# Editing a minibinder against a bacterial Mut7-C RNAse domain-containing protein

The target was a bacterial Mut7-C RNAse domain-containing protein.

Target sequence: MKFAADRMLGKLARWLRLLGYDTIYFNEICNDQFLALAKEGRILLSRNTRLKDKVETERFLFIESDDFRAQLQEVFGKLALTPDPEKFFTRCILCNGALEPVEASNVIENVPDYVLTAHSKFSRCNRCRKVYWPGTHVTRSLDEIERLFATRKST

Starting minibinder sequence: MSARERLRALLREAARLMGLDPDAEMEPANQGNGADAVNEEDLAELVEEYGDRVYATLDSRGHAWLHFYDEDDDEPMYDVKLRRRQ

Here is the predicted structure of the unmutated complex.
């Protein structure tokens, strides 16, 4: 399942990528170009009320909340998705490329100094070449996912 | 101060840290191609989201960075390498 998000949904798009979903994000796009992406099989995510009233495709999801936590739950709930831990951190949060494992010796020039002394496992985006590692932000992201999805099924 | 004004101030600080003219143009050093590459518009949006939790640094190898911290986190959520434009 693939997404396209327009302006106002940048954080939602980054979290969808973090969860492993191919998500294009547009800071700026005209309505006709955005709507055309549905013909390419993407689910359109938008808070644009003018667009909501004009769309005829079922591949459009109007996002009601302005809070990213609620937005993420809205997407997963409306599309009957469940987070898949095997997909987490497999996609570049910033550019949407795929992440591939890379040896520390090959990324020395592309990470800050503090990273080299604290981490040994690295991934690199195959599109923008940005390097990632499992810092405290990874732990915090996993805790957030658990808070958002794990408890809603307990009964 | 607007997010673009804050971004300009961060980029000027990065230039200063590198020993460059404060008016030297700085940009993301990402080597990506196409529409999905990180650009200045993407940085401005991140600066707007992160507010005052964004810092410019120079590492011991002479590379300049922007670091974006979530609240109460000891490590950045994003590290964006910078370079001098042209």
């Amino acid at each position: 399942m693939k997404f396209a998000a327009d302006r106002m949904l940048g954080k939602l798009a980054r979290w969808l990528r973090l969860l492993g979903y191919d998500t294009i994000y547009f800071n700026e796009i005209c309505n006709d170009q955005f709507l055309a992406l549905a013909k390419e099989g993407r689910i359109l995510l938008s808070r644009n009320t003018r667009l909501k009233d004009k769309v005829e495709t079922e591949r459009f999801l109007f996002i009601e909340s302005d809070d990213f936590r609620a937005q993420l739950q809205e997407v997963f709930g409306k599309l009957a998705l469940t987070p898949d831990p095997e997909k987490f951190f497999t996609r570049c949060i910033l550019c949407n490329g795929a992440l591939e494992p890379v040896e520390a010796s090959n990324v020395i020039e592309n990470v800050p100094d503090y990273v080299l002394t604290a981490h040994s496992k690295f991934s690199r985006c195959n599109r923008c070449r940005k390097v990632y590692w499992p810092g405290t932000h990874v732990t915090r992201s996993l805790d957030e996912i658990e808070r958002l999805f794990a408890t809603r099924k307990s009964t | 101060m607007s997010a673009r004004e804050r971004l300009r101030a961060l980029l000027r600080e990065a230039a200063r840290l590198m020993g460059l003219d404060p008016d030297a143009e700085m940009e993301p050093a990402n080597q990506g191609n196409g529409a999905d590459a990180v650009n200045e518009e993407d940085l401005a949006e991140l600066v707007e989201e992160y507010g005052d939790r964004v810092y410019a640094t120079l590492d011991s190898r002479g590379h300049a960075w922007l670091h974006f911290y979530d609240e109460d986190d000891d490590e950045p959520m994003y590290d964006v390498k910078l370079r001098r434009r042209q």

Nothing was measured in the laboratory: all structures and effects on binding are a model's predictions.

## Design 1: Gly32 to Ser

Changing the binder's Gly32 to Ser left predicted binding about the same. This loop glycine had only grazed the target's Arg127 and Cys128, and serine rested against the cysteine. Elsewhere, the binder's Arg61 lost its salt bridge to the target's Asp113 but stayed in contact with it. The starting sequence remained the best design so far.

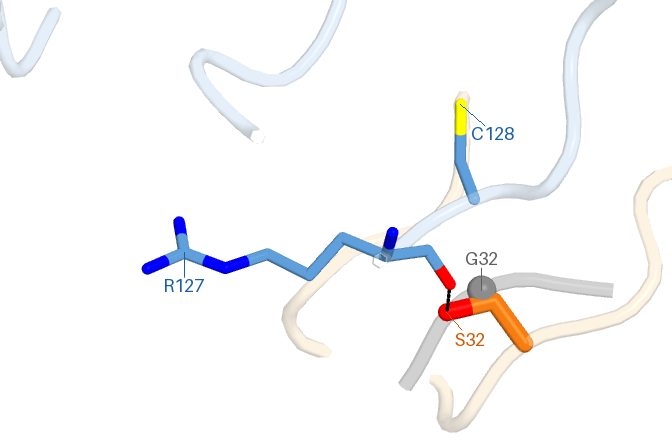
Gly32 to Ser, with the old residue in gray, the new one in orange and the target's Arg127 and Cys128 in blue. Dashes in these pictures mark polar contacts in a single prediction; the description keeps to bonds found in a majority of the models.

## Design 2: Asp59 to Gly and Trp65 to Leu

Together, Asp59 to Gly and Trp65 to Leu were predicted to impair binding severely. Trp65, on the binder's third strand, had lain across the target's Asn110, Val111 and Pro112. Asp59, on its second strand, had sat against the like-charged Asp113 of the target. The variant could not be placed reliably, so its contacts were unknown. Leucine offers less surface than tryptophan, and glycine tends to destabilize strands, so either edit could have been responsible.

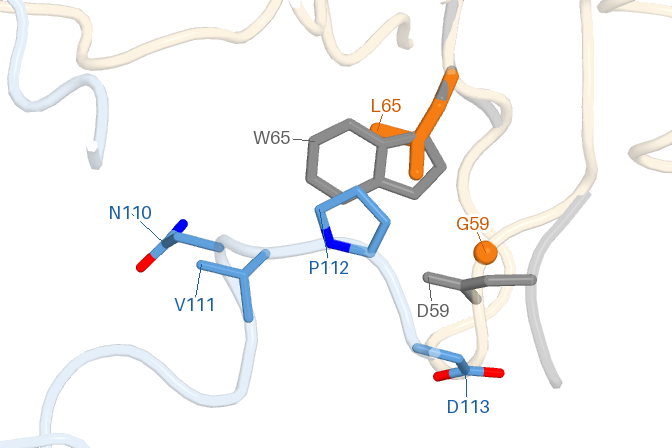
Trp65 to Leu and Asp59 to Gly, overlaid on the earlier design's pose, with the target's Asn110, Val111, Pro112 and Asp113.

## Design 3: Gln31 to Glu and Met77 to Phe

Pairing Gln31 to Glu with Met77 to Phe was computed to be unfavorable. The binder's loop residue Gln31 had touched the target's Arg129, while Met77, on its fourth strand, had leaned on the target's His137. No dependable bound arrangement emerged. The new charge or the rigid aromatic ring may have fitted poorly, but their effects could not be separated.

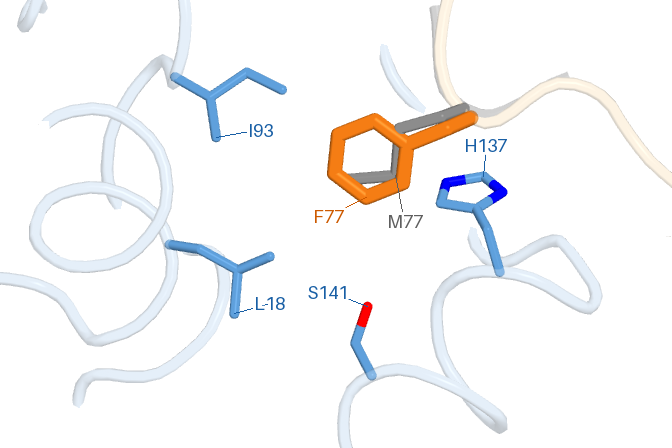
Met77 to Phe, with the target's Leu18, Ile93, His137 and Ser141.

## Design 4: Arg61 to Ala and Asp79 to Gln

With Arg61 to Ala and Asp79 to Gln, the design was far less likely to bind, by the model. From a binder loop, Arg61 had hydrogen-bonded to the target's backbone at Ile108 and Val111 and paired with its Asp113. Asp79, on the binder's fourth strand, had nestled against the target's Pro112 and Trp133 and hydrogen-bonded to its Tyr114 and Lys130.

The variant's position was too uncertain to assign contacts. Alanine cannot supply arginine's side-chain bonds, and glutamine is longer than aspartate and uncharged, so both sets of interactions may have suffered.

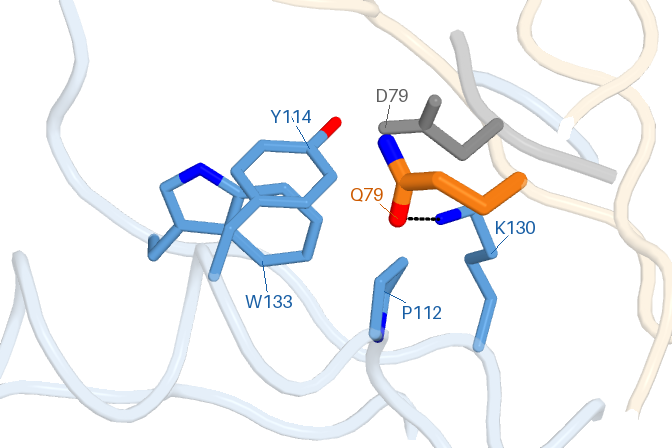
Asp79 to Gln, with the target's Pro112, Tyr114, Lys130 and Trp133.

## Design 5: Glu75 to Gly

The modelled interface deteriorated on changing Glu75 to Gly. This binder loop residue had lain against the target's Tyr114 and Thr136, with hydrogen bonds to its His119 and the backbone of its Thr136. The model found no convincing placement for the variant. Removing the side chain probably cost these interactions and may also have loosened the loop.

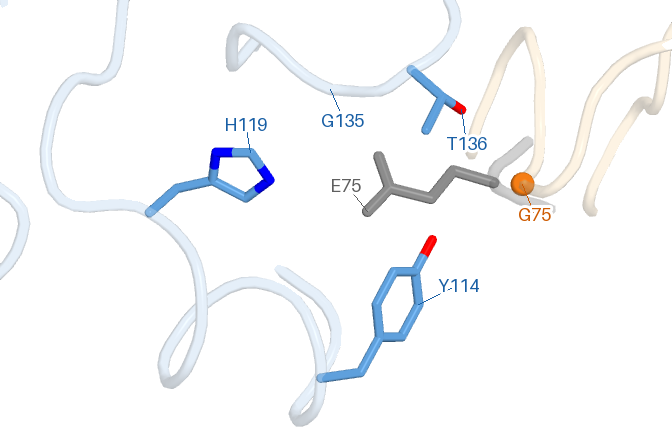
Glu75 to Gly, with the target's Tyr114, His119, Gly135 and Thr136.

## Design 6: Gly32 to Arg and Glu71 to Asp

Two loop edits, Gly32 to Arg and Glu71 to Asp, were computed to be neutral together. Arginine met the target's Cys128, as serine had, and either acid at binder position 71 merely brushed the target's Arg140. Both positions seemed peripheral.

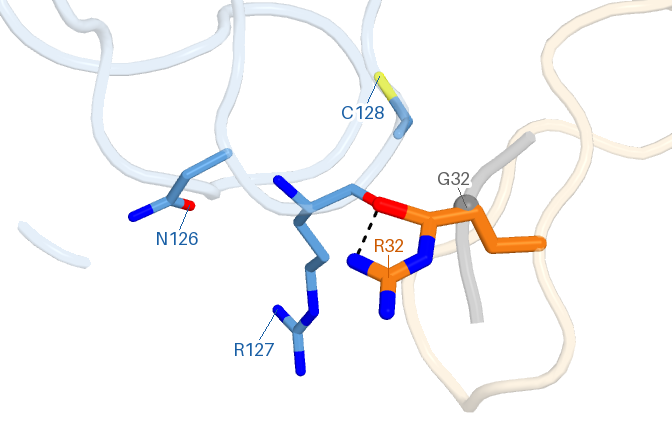
Gly32 to Arg, with the target's Asn126, Arg127 and Cys128.

## Design 7: Val47 to Ile and His63 to Asn

Predicted binding held steady after Val47 to Ile and His63 to Asn. Position 47, in the binder's second helix, made no lasting target contact with either side chain. His63, on its third strand, had touched and hydrogen-bonded to the target's Glu109, which asparagine scarcely reached. That hydrogen bond therefore appeared dispensable, as exposed ones often are when water can replace them.

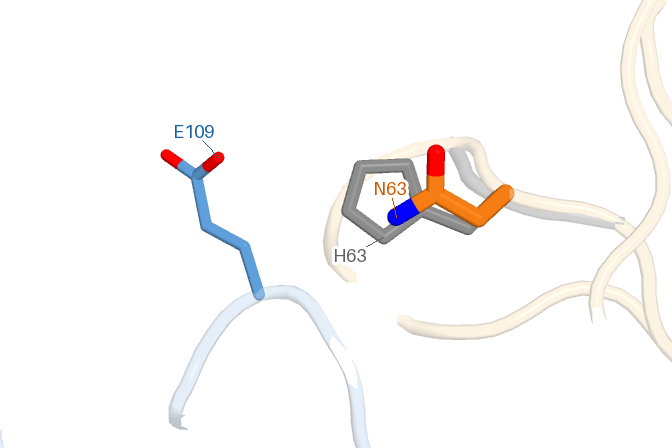
His63 to Asn, with the target's Glu109.

## Design 8: Pro22 to Glu

Editing Pro22 to Glu made the design about as likely to bind as before, by the model. Neither residue engaged the target steadily from this loop. The salt bridge between the binder's Arg61 and the target's Asp113 again disappeared without evident cost. The starting sequence was still the best design so far.

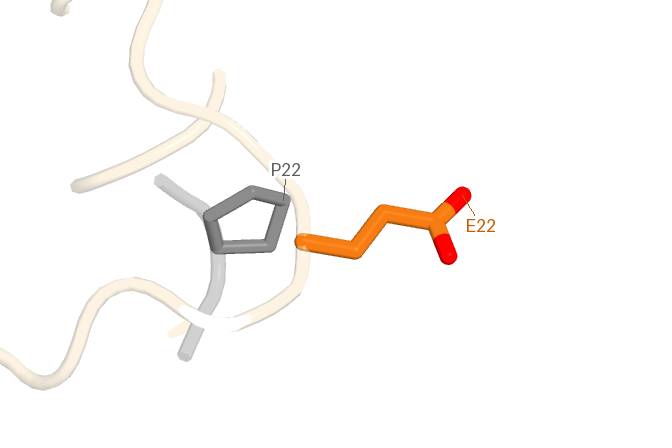
Pro22 to Glu, with no target residue near enough to be drawn.

## Design 9: Asn33 to Gly and Asp59 to Thr

With Asn33 to Gly and Asp59 to Thr, the modelled interface improved greatly, and both edits were carried forward. Threonine kept the contact with the target's Asp113 without setting two negative charges side by side. Its branched side chain also suits a strand, unlike the glycine tried there in design 2. In the binder's loop, Asn33 had skimmed the target's Arg127, whereas Gly33 lightly touched the target's Trp133 and His137.

The binder also shifted. Its Arg61 gained a salt bridge to the target's Glu109, its Trp65 reached the target's Trp133, and its Met77 met the target's Thr136. Its Asp36, Glu45 and Leu46 gave up interactions with the target's Arg127, Tyr25 and Arg14, respectively. Relief of repulsion and a more pliable loop were both plausible causes, but neither edit was tested alone.

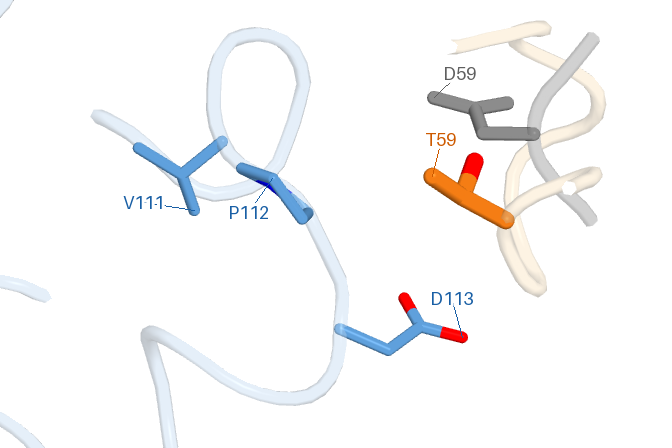
Asp59 to Thr, with the target's Val111, Pro112 and Asp113.

## Design 10: Val38 to Glu

Val38 to Glu was predicted to improve binding and joined the previous two edits in the best design so far. The loop valine had made only glancing contact with the target's Arg14 and Leu94, and glutamate had no steady partner. The binder's Thr59 gained contact with the target's Pro112, but contacts at the edited position did not explain the benefit.

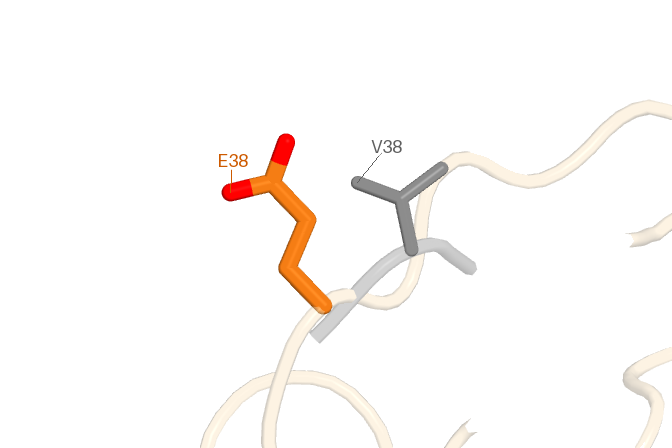
Val38 to Glu, with the old binder overlaid on the new pose and no target residue close enough to show.

## Design 11: Thr59 to Val and Asp79 to Phe

Combining Thr59 to Val with Asp79 to Phe was computed to be strongly unfavorable. Valine still touched the target's Pro112 but no longer its Asp113. Phenylalanine kept aspartate's contacts with the target's Pro112, Tyr114 and Trp133 and added its Val111 and Val115, but lost the hydrogen bond to the tyrosine.

As the binder moved, its His67 bonded to that tyrosine instead, while its Gln31 let go of the target's Asn110 and Val131. The bulky ring may have displaced the binder, although the loss of threonine's hydroxyl could also have mattered. Broader hydrophobic contact did not guarantee a better prediction.

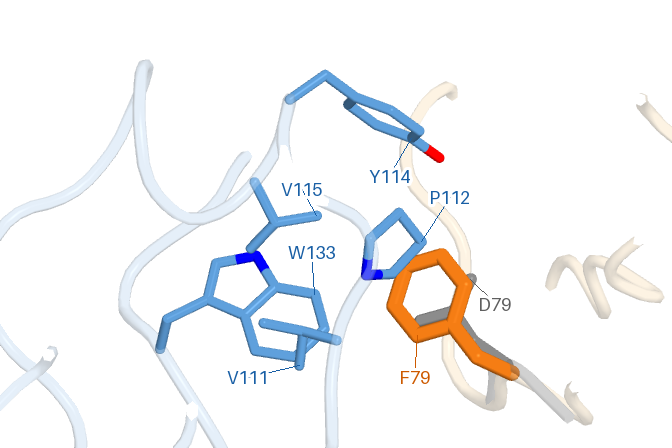
Asp79 to Phe, with the old binder overlaid on the new pose beside the target's Val111, Pro112, Tyr114, Val115 and Trp133.

## Design 12: Gln31 to Glu

On its own, Gln31 to Glu was predicted to impair binding greatly. In the best design so far, this glutamine lay against the target's Asn110 and Val131 and hydrogen-bonded to the valine's backbone. Glutamate retained only a faint touch on the asparagine, and the binder's Asp36 lost a salt bridge to the target's Arg14. Glutamate resembles glutamine in shape, but it is charged and lacks the amide's hydrogen-bond donor, which suggested that this site needed the neutral amide.

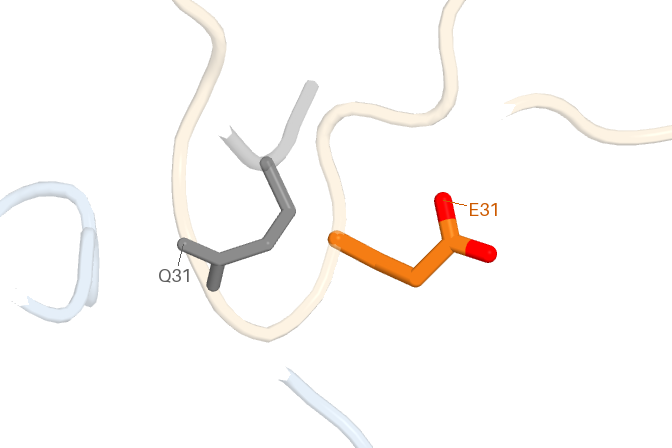
Gln31 to Glu, with the old binder overlaid on the new pose and no target residue within drawing range.

## Design 13: Gly33 to Leu

The edit Gly33 to Leu made the design less likely to bind, by the model. Where glycine had hardly met the target, leucine pressed against its Tyr132, Trp133 and His137. The binder's Gly32 also gained a backbone hydrogen bond to the target's Lys130. These added contacts did not account for the decline; one possibility was that the loop favored a shape more accessible to glycine.

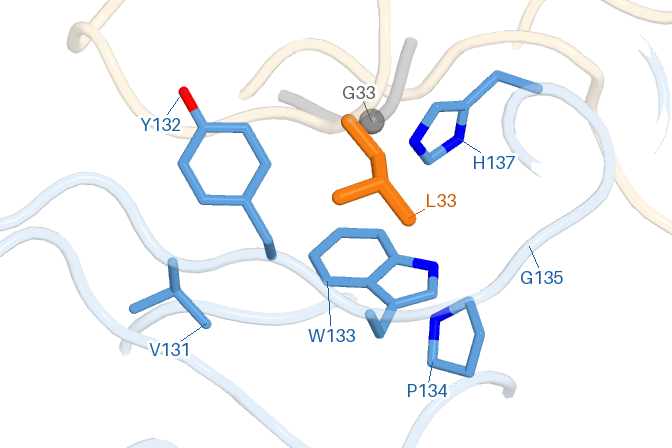
Gly33 to Leu, with target residues including Tyr132, Trp133 and His137.

## Design 14: Met77 to Leu

Met77 to Leu had no appreciable effect on predicted binding and was not kept. From the binder's fourth strand, both side chains rested on the target's Thr136, His137 and Arg140. A hydrophobic residue of similar size apparently served as well as methionine.

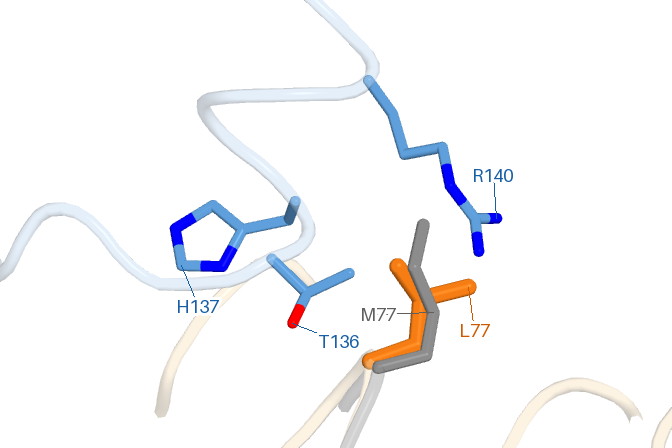
Met77 to Leu, with the target's Thr136, His137 and Arg140.

## Design 15: Asp73 to Glu

Lengthening Asp73 to Glu was computed to be neutral, so aspartate stayed. It had formed a salt bridge from a binder loop to the target's Arg140, whereas glutamate made no persistent contact. The binder's Asp36 also lost its packing against the target's Arg14. The missing bridge may have mattered little because the binder's Asp70 also paired with the target's Arg140 in the best design so far.

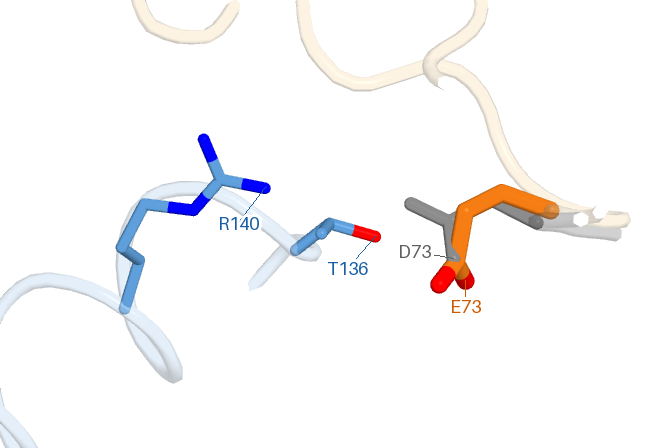
Asp73 to Glu, with the target's Thr136 and Arg140.

## Design 16: Glu75 to Ala and Pro76 to Ala

After Glu75 to Ala and Pro76 to Ala, the modelled interface deteriorated sharply. Both original loop residues had lain against the target's Tyr114, and the glutamate had hydrogen-bonded to its His119. The alanines reached only the target's Thr136, through a slight touch from position 75 and a backbone hydrogen bond from position 76. The result agreed with design 5 on the value of the glutamate, though losing proline's rigidity and packing may have added to the cost.

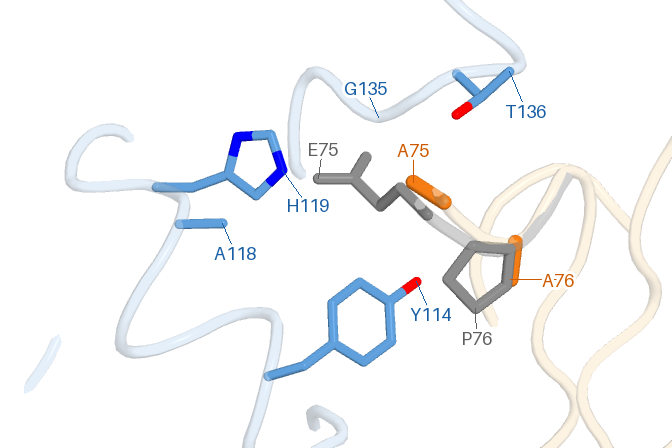
Glu75 to Ala and Pro76 to Ala, with target residues including Tyr114, His119 and Thr136.

## Design 17: Met77 to Ile

Predicted binding was essentially unchanged by Met77 to Ile, and methionine was retained. Isoleucine preserved the contacts with the target's Thr136, His137 and Arg140. As with leucine, this patch seemed indifferent to the exact shape of a medium-sized hydrophobic side chain.

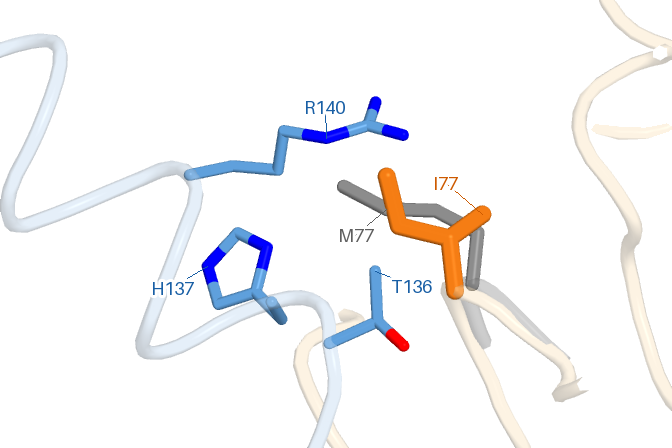
Met77 to Ile, with the target's Thr136, His137 and Arg140.

## The final design and what the target favors

Design 10 was the best overall. It carried Asn33 to Gly, Val38 to Glu and Asp59 to Thr, had a confidently modelled interface, and was predicted to be far more likely to bind than the start.

Final minibinder sequence: MSARERLRALLREAARLMGLDPDAEMEPANQGGGADAENEEDLAELVEEYGDRVYATLTSRGHAWLHFYDEDDDEPMYDVKLRRRQ

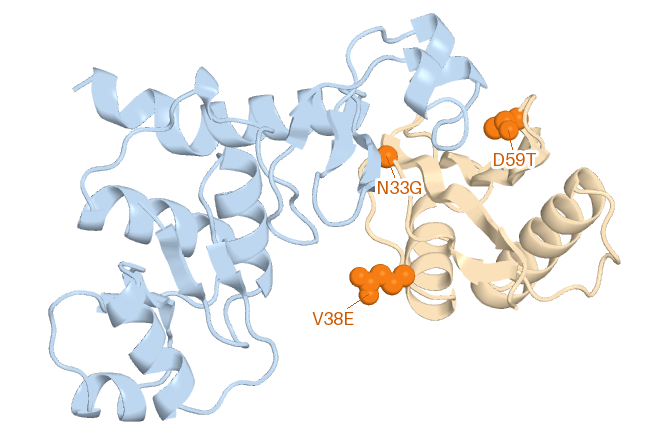
The whole final complex, with the target in pale blue, the binder in pale orange and the side chains that differ from the start as orange spheres.

The predictions favored a binder that covered the target from Ile108 to Tyr114 and reached its His119, Val131, Trp133 and the helix bearing Thr136, His137 and Arg140. Single edits gave the clearest guidance. They favored a neutral amide at binder position 31, bonded to the target's backbone, and glutamate at 75, reaching the target's Tyr114 and His119. They also preferred glycine to leucine at binder position 33 and, for unclear reasons, glutamate to valine at 38. Methionine, leucine and isoleucine served about equally at 77.

Paired edits gave less certain support to the binder's uncharged Thr59 beside the target's Asp113, its Arg61 opposite the target's Glu109, and its broad Trp65 ring over the target's Asn110 to Pro112. The same held for the binder's rigid Pro76 and small, hydrogen-bonding Asp79, both against the target's Tyr114.

In the binder, the predictions argued against glutamate at 31, leucine at 33 and stripping the side chain from 75. More tentatively, they disfavored an acid at 59, a smaller residue at 61 or 65, and a larger one at 79. Throughout, a few well-placed polar groups appeared to matter more than simply adding contact.